The target is a ribosome-associated protein of the HPF/RaiA family from Microbulbifer, possibly a single domain of it. Proteins of this family bind the small ribosomal subunit and help to idle ribosomes when growth slows. Every structure, contact and outcome below comes from computer prediction; none has been measured at the bench.

Target sequence: MKIQVNTDRTIEGNESLEEHTREILERILKHFTEKITRMEVHLGEKRSADHGDIMETHCMLEVRVAGMQPVAVNDSATTLDQAVTGAARKMESMLESEFGRLGR

The binder is a nanobody of 119 residues, and both chains are numbered sequentially as shown.

Starting nanobody sequence: QVQLQESGGGLVQAGGSLRLSCAASGISLSKYTVAWYRQTPGKQRERIAIINRKGEIEYVDSVKGRFTISRDDAKNTMYLQMNSLIPEDTAVYYCNLLRITFDSRTQFWGRGTQVTVSS

Predicted complex (target, then binder):
Amino acid sequence: MKIQVNTDRTIEGNESLEEHTREILERILKHFTEKITRMEVHLGEKRSADHGDIMETHCMLEVRVAGMQPVAVNDSATTLDQAVTGAARKMESMLESEFGRLGR
Amino acid sequence: QVQLQESGGGLVQAGGSLRLSCAASGISLSKYTVAWYRQTPGKQRERIAIINRKGEIEYVDSVKGRFTISRDDAKNTMYLQMNSLIPEDTAVYYCNLLRITFDSRTQFWGRGTQVTVSS
Repeated sequence: MKIQVNTDRTIEGNESLEEHTREILERILKHFTEKITRMEVHLGEKRSADHGDIMETHCMLEVRVAGMQPVAVNDSATTLDQAVTGAARKMESMLESEFGRLGR
Repeated sequence: QVQLQESGGGLVQAGGSLRLSCAASGISLSKYTVAWYRQTPGKQRERIAIINRKGEIEYVDSVKGRFTISRDDAKNTMYLQMNSLIPEDTAVYYCNLLRITFDSRTQFWGRGTQVTVSS
């Protein structure tokens, strides 16, 4: 399973950020790791839906499973940790639903 | 105590130039991404220019080629050179410091300086 982490200019990418992101994704999505071929993560800032003058950290997570169309989720939070965790939990729920529908 | 103080605003004729400065005290700019925002009455504050610690710069389309952001970490000051000003550039301009780590987000704002561009 390959994990690619991309950042916008407000978030300085480094090995520590990538490792923290990988740890969260591998822990939360551990039950799907044999089926997932690739994860792509985009970390940045996005304007808050609740407070339009406030910027939040944002995570877009795209997952590729062999035999399926790519799946993407988004989450925003105060910290990157929280945004990555929220996106991973949304992806977990989505994959559970998709595999349940397919009878897997 | 962290303070950001903008200066260099004022009234200028269309086609003119201004240089905004933002001096920081109580904090080292070198640890932060720096940005300029502007706000017109009744609208959301807009980030128009950003320069991170690596020196990477981004502008919104409406100011590209006319505005230049810079930072002088040794003087603990950031700048916005504004050329070829048009009346649509009339706004309050704010400096902003931002540091995002995996588990934290730290941000500071200046008080703002008025820029008014007359025809």

The site combines a loop (R9 to E12), a patch of helix surface (L17, H20, T21, I24, then L80 and D81) and strand residues including E45, R47 and M55. It therefore offers a greasy groove between helices, ringed by charged and polar groups.

In the starting nanobody, CDR3 supplies the centre. F102 sits among the target's L17, H20, T21, I24, L80 and D81, and its backbone hydrogen-bonds with that of L80 and D81. I100 rests on the target's I11, E45 and L80, while R105 forms a salt bridge with the target's E45 and a hydrogen bond to the backbone of M55. CDR2 covers the R9 to E12 loop, with R53 salt-bridged to the target's E12. Framework residue R47 also pairs with the target's E45.

Each step applies one or two edits to the reference, meaning the best-ranked design so far. An edit is carried forward only if the design that contains it becomes the new reference.

### Step 1: D103Y

The edit D103Y, in CDR3, ranks better than the starting design and becomes the reference. D103 only grazes the target's T79 and D81. Y103 lies against H20 and D81, although F102 gives up its contact with L17. A likely reason is that the edit removes a negative charge from beside the target's acidic D81 and adds a broad aromatic surface.

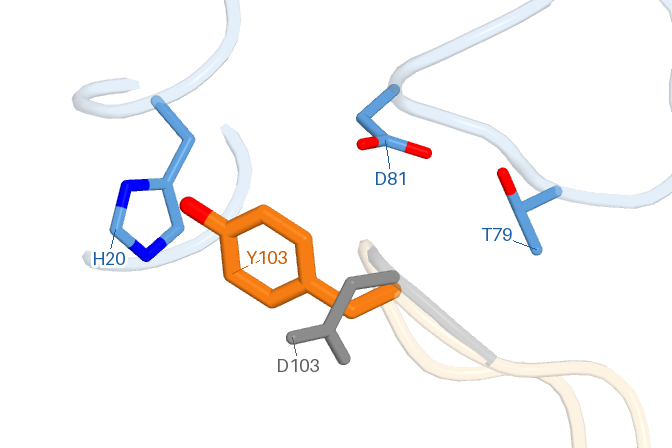
Close-up of D103Y with the target's H20, T79 and D81; the old side chain is gray, the new one orange and the target's residues blue. Dashes in these pictures mark polar contacts in a single prediction; the text follows the consensus of the predictions, so the two can differ.

### Step 2: T101V and R105K

Two CDR3 edits, T101V and R105K, are made together. The modelled interaction gets stronger, and both are carried into the new reference. V101 touches the target's L80 as lightly as T101 did. K105 keeps the salt bridge with E45 and the hydrogen bond to the backbone of M55, but no longer rests on M55; I50 also loses its contact with T10. The contacts do not explain the gain, and the two edits cannot be separated.

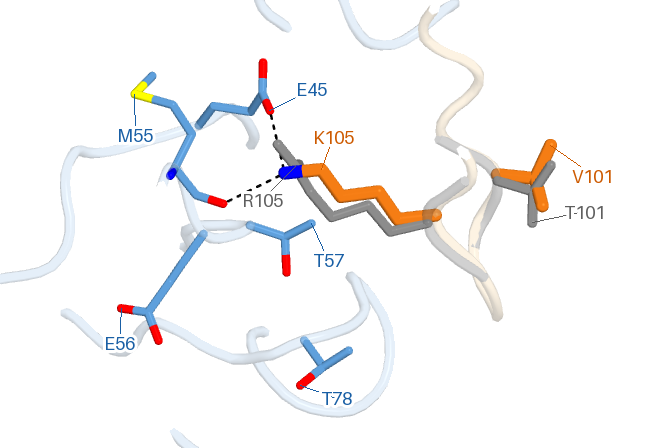
Close-up of T101V and R105K with the target's E45, M55, E56, T57 and T78.

### Step 3: F102Y

F102Y adds a single hydroxyl to the central CDR3 aromatic. The variant scores far below the reference, which stays as it is. Y102 keeps all the contacts of F102, including the backbone pairing with L80 and D81, and regains L17, while neighbouring Y103 loses H20. The contact list alone does not account for so large a drop; one possible reason is the cost of placing a polar group in a mostly greasy groove.

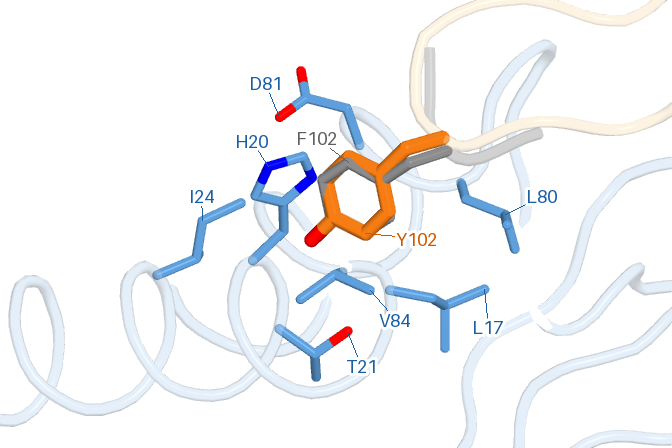
Close-up of F102Y with the target's L17, H20, T21, I24, L80, D81 and V84.

### Step 4: T33D

In CDR1, T33D is predicted to bind far more weakly, and the reference is kept. T33 has only light contact with the target's R9 and T10. With D33 the model finds no reliable placement, so there are no new contacts to read. An acid might have been expected to attract R9, but the prediction runs the other way, perhaps because a charge is poorly tolerated at this spot.

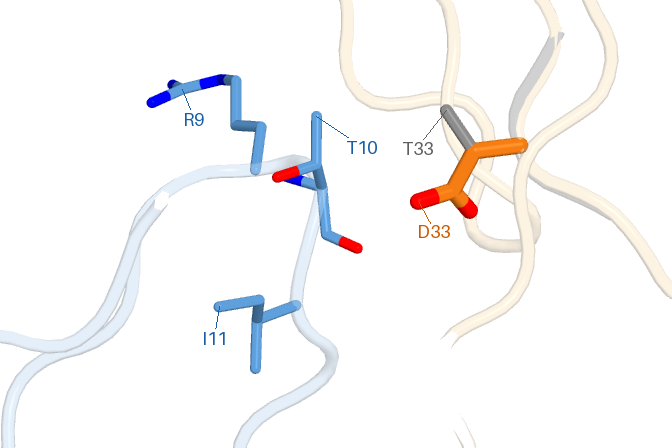
Close-up of T33D, with the variant laid onto the earlier design's pose, beside the target's R9, T10 and I11.

### Step 5: F102R and Y103H

F102R and Y103H change two adjacent CDR3 residues. The pair ranks far worse, so neither is kept. In the reference, F102 fills the groove around H20, T21, I24 and L80, and Y103 covers H20 and D81. The variant has no dependable pose. Arginine's charge probably suits the greasy groove badly, but the step does not show how much Y103H contributes.

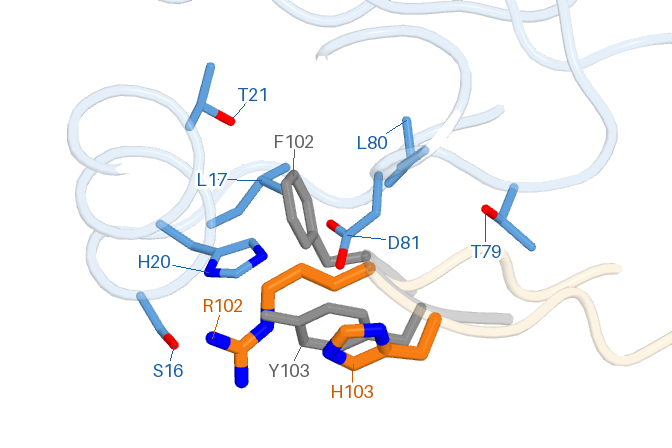
Close-up of F102R and Y103H with the target's S16, L17, H20, T21, T79, L80 and D81.

### Step 6: S104H

S104H, also in CDR3, scores level with the reference, which is left unchanged. Both S104 and H104 make only slight contact with the target's T79. Elsewhere, I50 regains its contact with T10 and E58 loses its contact with R9. A larger side chain that finds no new partner offers little reason for a change in either direction.

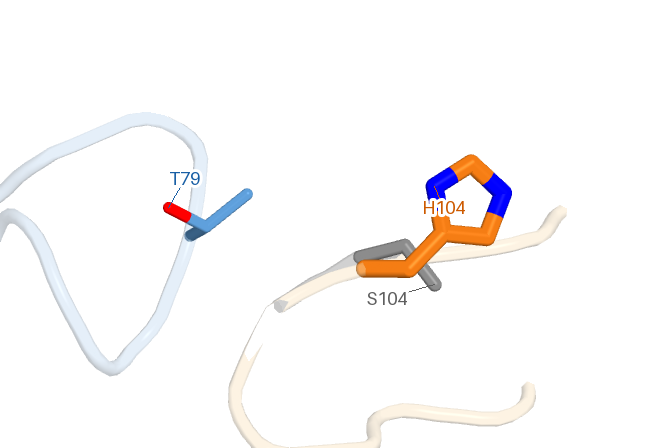
Close-up of S104H with the target's T79.

### Step 7: I100R

I100R replaces a greasy CDR3 side chain with a long, charged one. The modelled interface deteriorates badly, and the edit is dropped. I100 lies against the target's I11, E45, T57 and L80; R100 has no trustworthy placement. The nearby E45 could in principle attract an arginine, but the likely cost is losing a nonpolar side chain beside I11 and L80.

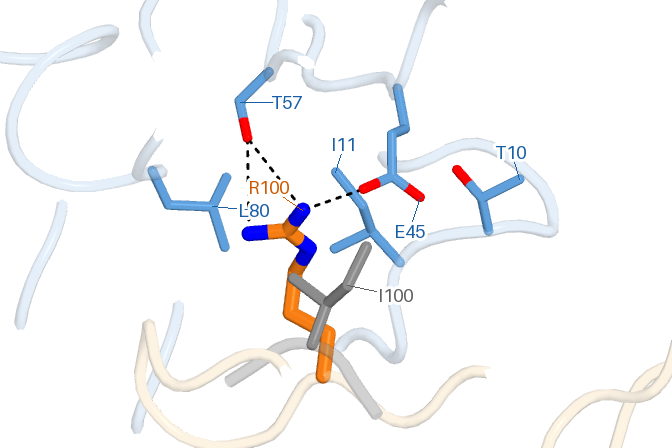
Close-up of I100R with the target's T10, I11, E45, T57 and L80.

### Step 8: Y103P and K105R

Y103P comes with K105R, which restores the starting residue at position 105. Together they rank far worse than the reference, which stands. Y103 had covered the target's H20 and D81, and K105 had bonded to E45 and the backbone of M55; the variant's pose is too uncertain to show what replaces these contacts. Proline removes the aromatic ring and stiffens the loop, a plausible cause, though the edits are not tested apart here.

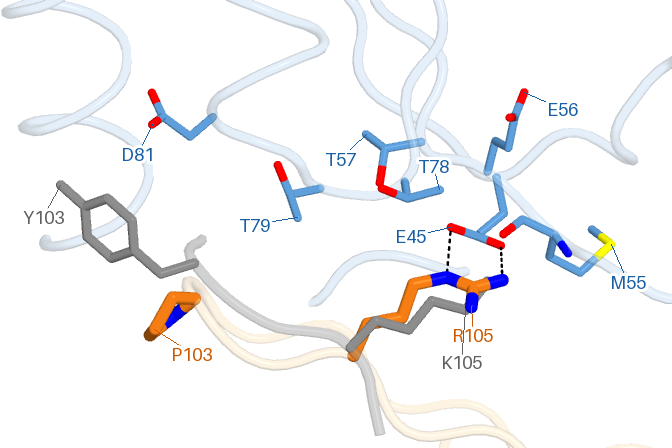
Close-up of Y103P and K105R with the target's E45, M55, E56, T57, T78, T79 and D81.

### Step 9: R53E and K54V

In CDR2, R53E and K54V are tried together. The design is predicted to bind far more weakly, and the reference remains. R53 forms a salt bridge with the target's E12, whereas K54 has no steady contact with the target. No reliable pose emerges for the variant. R53E sets an acid opposite an acid, which probably hurts, but the pairing leaves the share of K54V unknown.

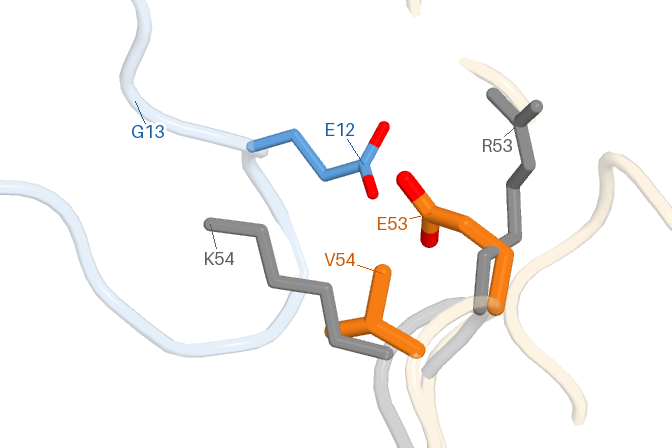
Close-up of R53E and K54V, with the variant laid onto the earlier design's pose, beside the target's E12 and G13.

### Step 10: I100K and K105Q

I100K puts a lysine at the position tested in step 7, and K105Q removes a charge nearby. The result falls far below the reference, and neither edit is kept. The model gives no confident arrangement for K100 or Q105. A charge again replaces the nonpolar side chain near I11 and L80, and glutamine cannot form the salt bridge with the target's E45. Either could contribute.

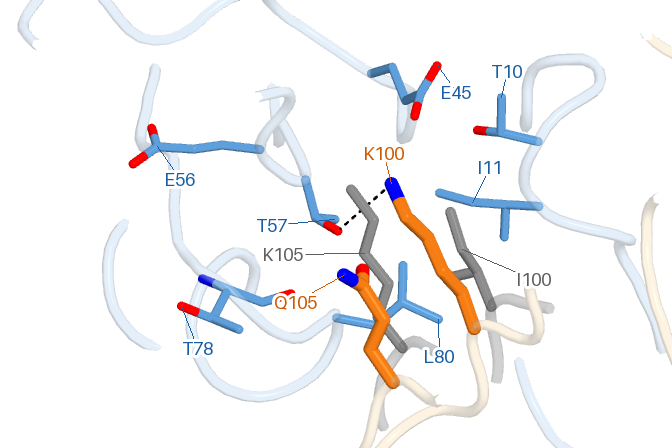
Close-up of I100K and K105Q with the target's T10, I11, E45, E56, T57, T78 and L80.

### Step 11: R53K and F102V

R53K keeps the charge in CDR2, while F102V shrinks the central CDR3 side chain. This combination ranks far worse, and the reference holds. K53 retains the salt bridge with the target's E12 but not the broader contact. V102 keeps the backbone bonds to L80 and D81 and reaches L17 and H20, yet loses side-chain contact with T21, I24, L80 and D81. Valine is probably too small to fill the groove, though R53K may also play a part.

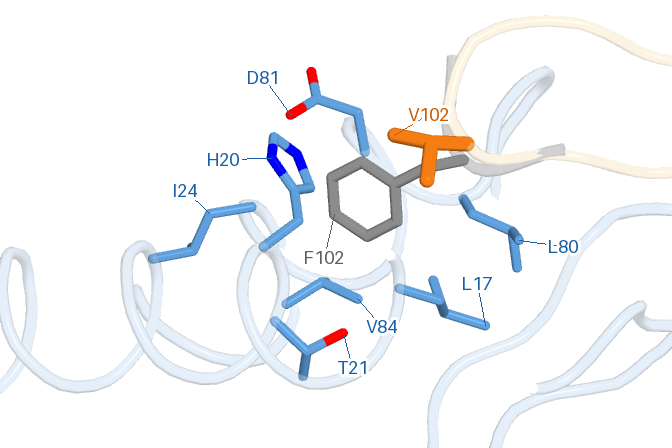
Close-up of F102V, made together with R53K, with the target's L17, H20, T21, I24, L80, D81 and V84.

### Step 12: F102Y and K105R

F102Y returns, this time with K105R. The modelled interaction again becomes much weaker, and the reference does not change. Y102 now hydrogen-bonds to both the side chain and the backbone of the target's T21, and R105 keeps the bonds that K105 made to E45 and M55. On contacts alone this looks richer than the reference, so they do not explain the loss. Step 3 shows that F102Y alone is enough for a large drop.

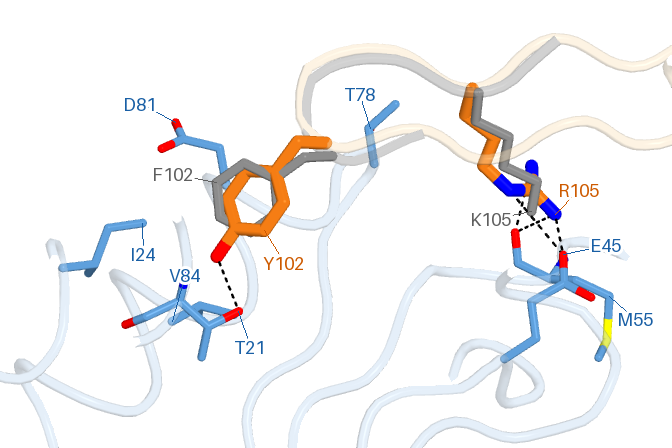
Close-up of F102Y and K105R with the target's T21, I24, E45, M55, T78, D81 and V84.

### Step 13: S104P

S104P places a proline in CDR3. It ranks far worse, and S104 stays. The original serine only brushes the target's T79, so little direct contact is at stake, and the variant yields no reliable pose. The likelier problem is proline's rigidity, which may disturb the loop that presents F102 and Y103.

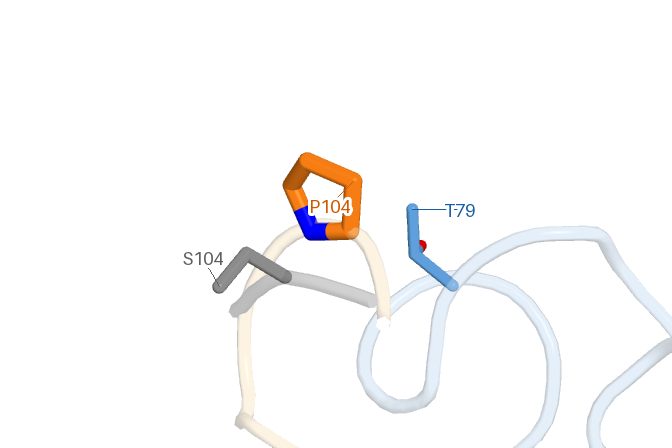
Close-up of S104P with the target's T79.

### Step 14: F102I and Y103K

F102I and Y103K replace both neighbouring aromatics. The variant ranks worse, though not drastically so, and is set aside. I102 touches L17, H20, L80 and D81 but loses T21, I24 and the backbone bonding with L80. K103 stays against the target's D81 and leaves H20. Losing aromatic surface at both positions is a reasonable explanation, with the shares unresolved.

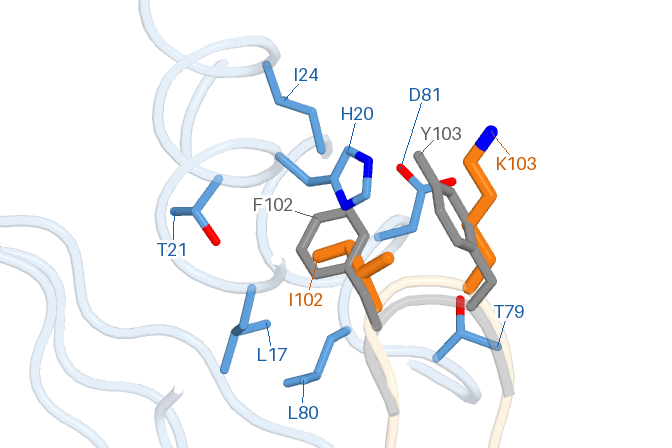
Close-up of F102I and Y103K with the target's L17, H20, T21, I24, T79, L80 and D81.

### Step 15: I50Y

I50Y puts an aromatic ring in CDR2. The modelled interface improves, and this design becomes the reference. I50 had only slight contact with the target's R9 and T10; Y50 rests firmly on both. Elsewhere, R99 gains a salt bridge with E12 and the backbone of I100 bonds with that of E12, while L98 leaves T10. The larger side chain probably covers the loop better.

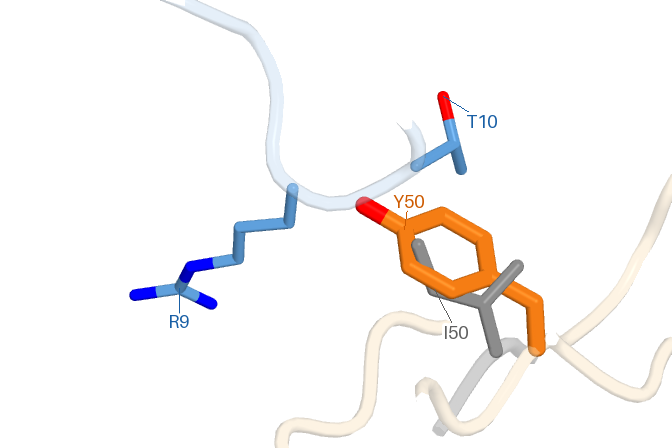
Close-up of I50Y with the target's R9 and T10.

### Step 16: T33V

T33V revisits CDR1 with a neutral, nonpolar side chain. It scores about the same as the reference, which is retained. V33 makes fuller contact with the target's T10 than T33 did, but the hydrogen bond from the backbone of the binder's R45 to the target's R47 disappears. These small changes may offset each other.

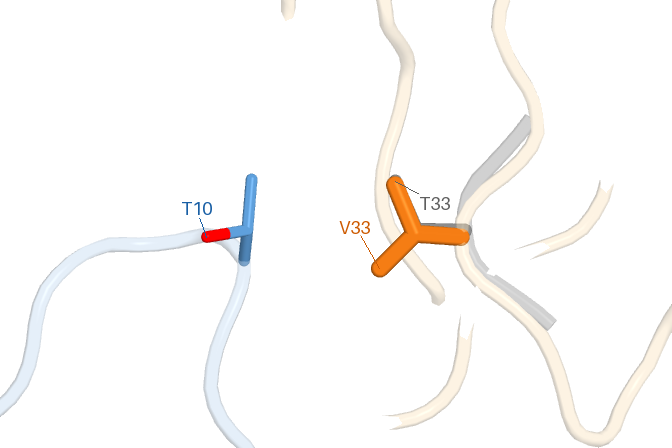
Close-up of T33V with the target's T10.

### The final design

The best design overall is the reference set in step 15, which carries D103Y, T101V, R105K and I50Y. It ranks far better than the starting nanobody, and its predicted interface is confident.

Final nanobody sequence: QVQLQESGGGLVQAGGSLRLSCAASGISLSKYTVAWYRQTPGKQRERIAYINRKGEIEYVDSVKGRFTISRDDAKNTMYLQMNSLIPEDTAVYYCNLLRIVFYSKTQFWGRGTQVTVSS

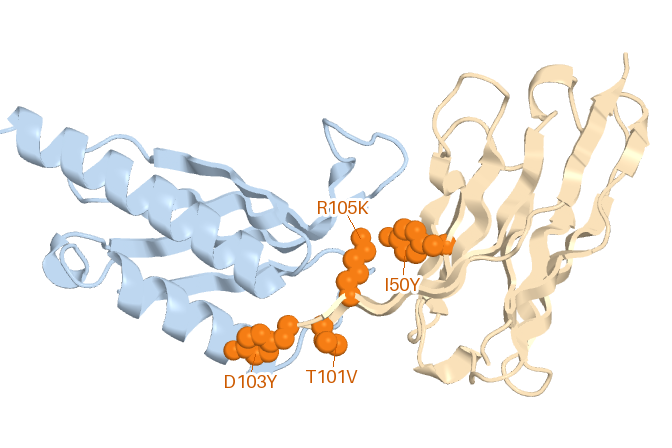
The whole final complex, with the target pale blue, the binder pale orange and the side chains that differ from the start shown as orange spheres.

### What this target wants from a binder

The predictions favor a greasy, aromatic CDR3 centre. Position 102 carries most of it: phenylalanine fills the groove between the target's helices, and no replacement tried there ranks as well. Tyrosine fails even alone; arginine, valine and isoleucine were tested only alongside other edits. Position 100 favors a nonpolar side chain against I11 and L80. Arginine alone is strongly disfavored, and lysine fares no better in a pair.

Position 103 favors tyrosine over aspartate beside H20 and D81. Histidine, proline and lysine all appear in losing pairs, so their own effects remain uncertain. At 104, serine and histidine are equivalent, but proline is best avoided.

Around the edge, charge should complement the target. R53 faces E12, and the losing pairs that alter it are consistent with keeping arginine, without proving it. Lysine at 105 arrived in a winning pair and can reach E45 and the backbone of M55, although the final model lists only the M55 bond. Its advantage over arginine is unproven, as is the separate value of V101.

Against the R9 and T10 loop, position 50 favors tyrosine over isoleucine. Nearby, position 33 accepts threonine or valine but not aspartate. Overall, the predictions favor keeping charges out of the greasy centre, avoiding acids opposite the target's acids, and not judging an edit by its number of contacts alone.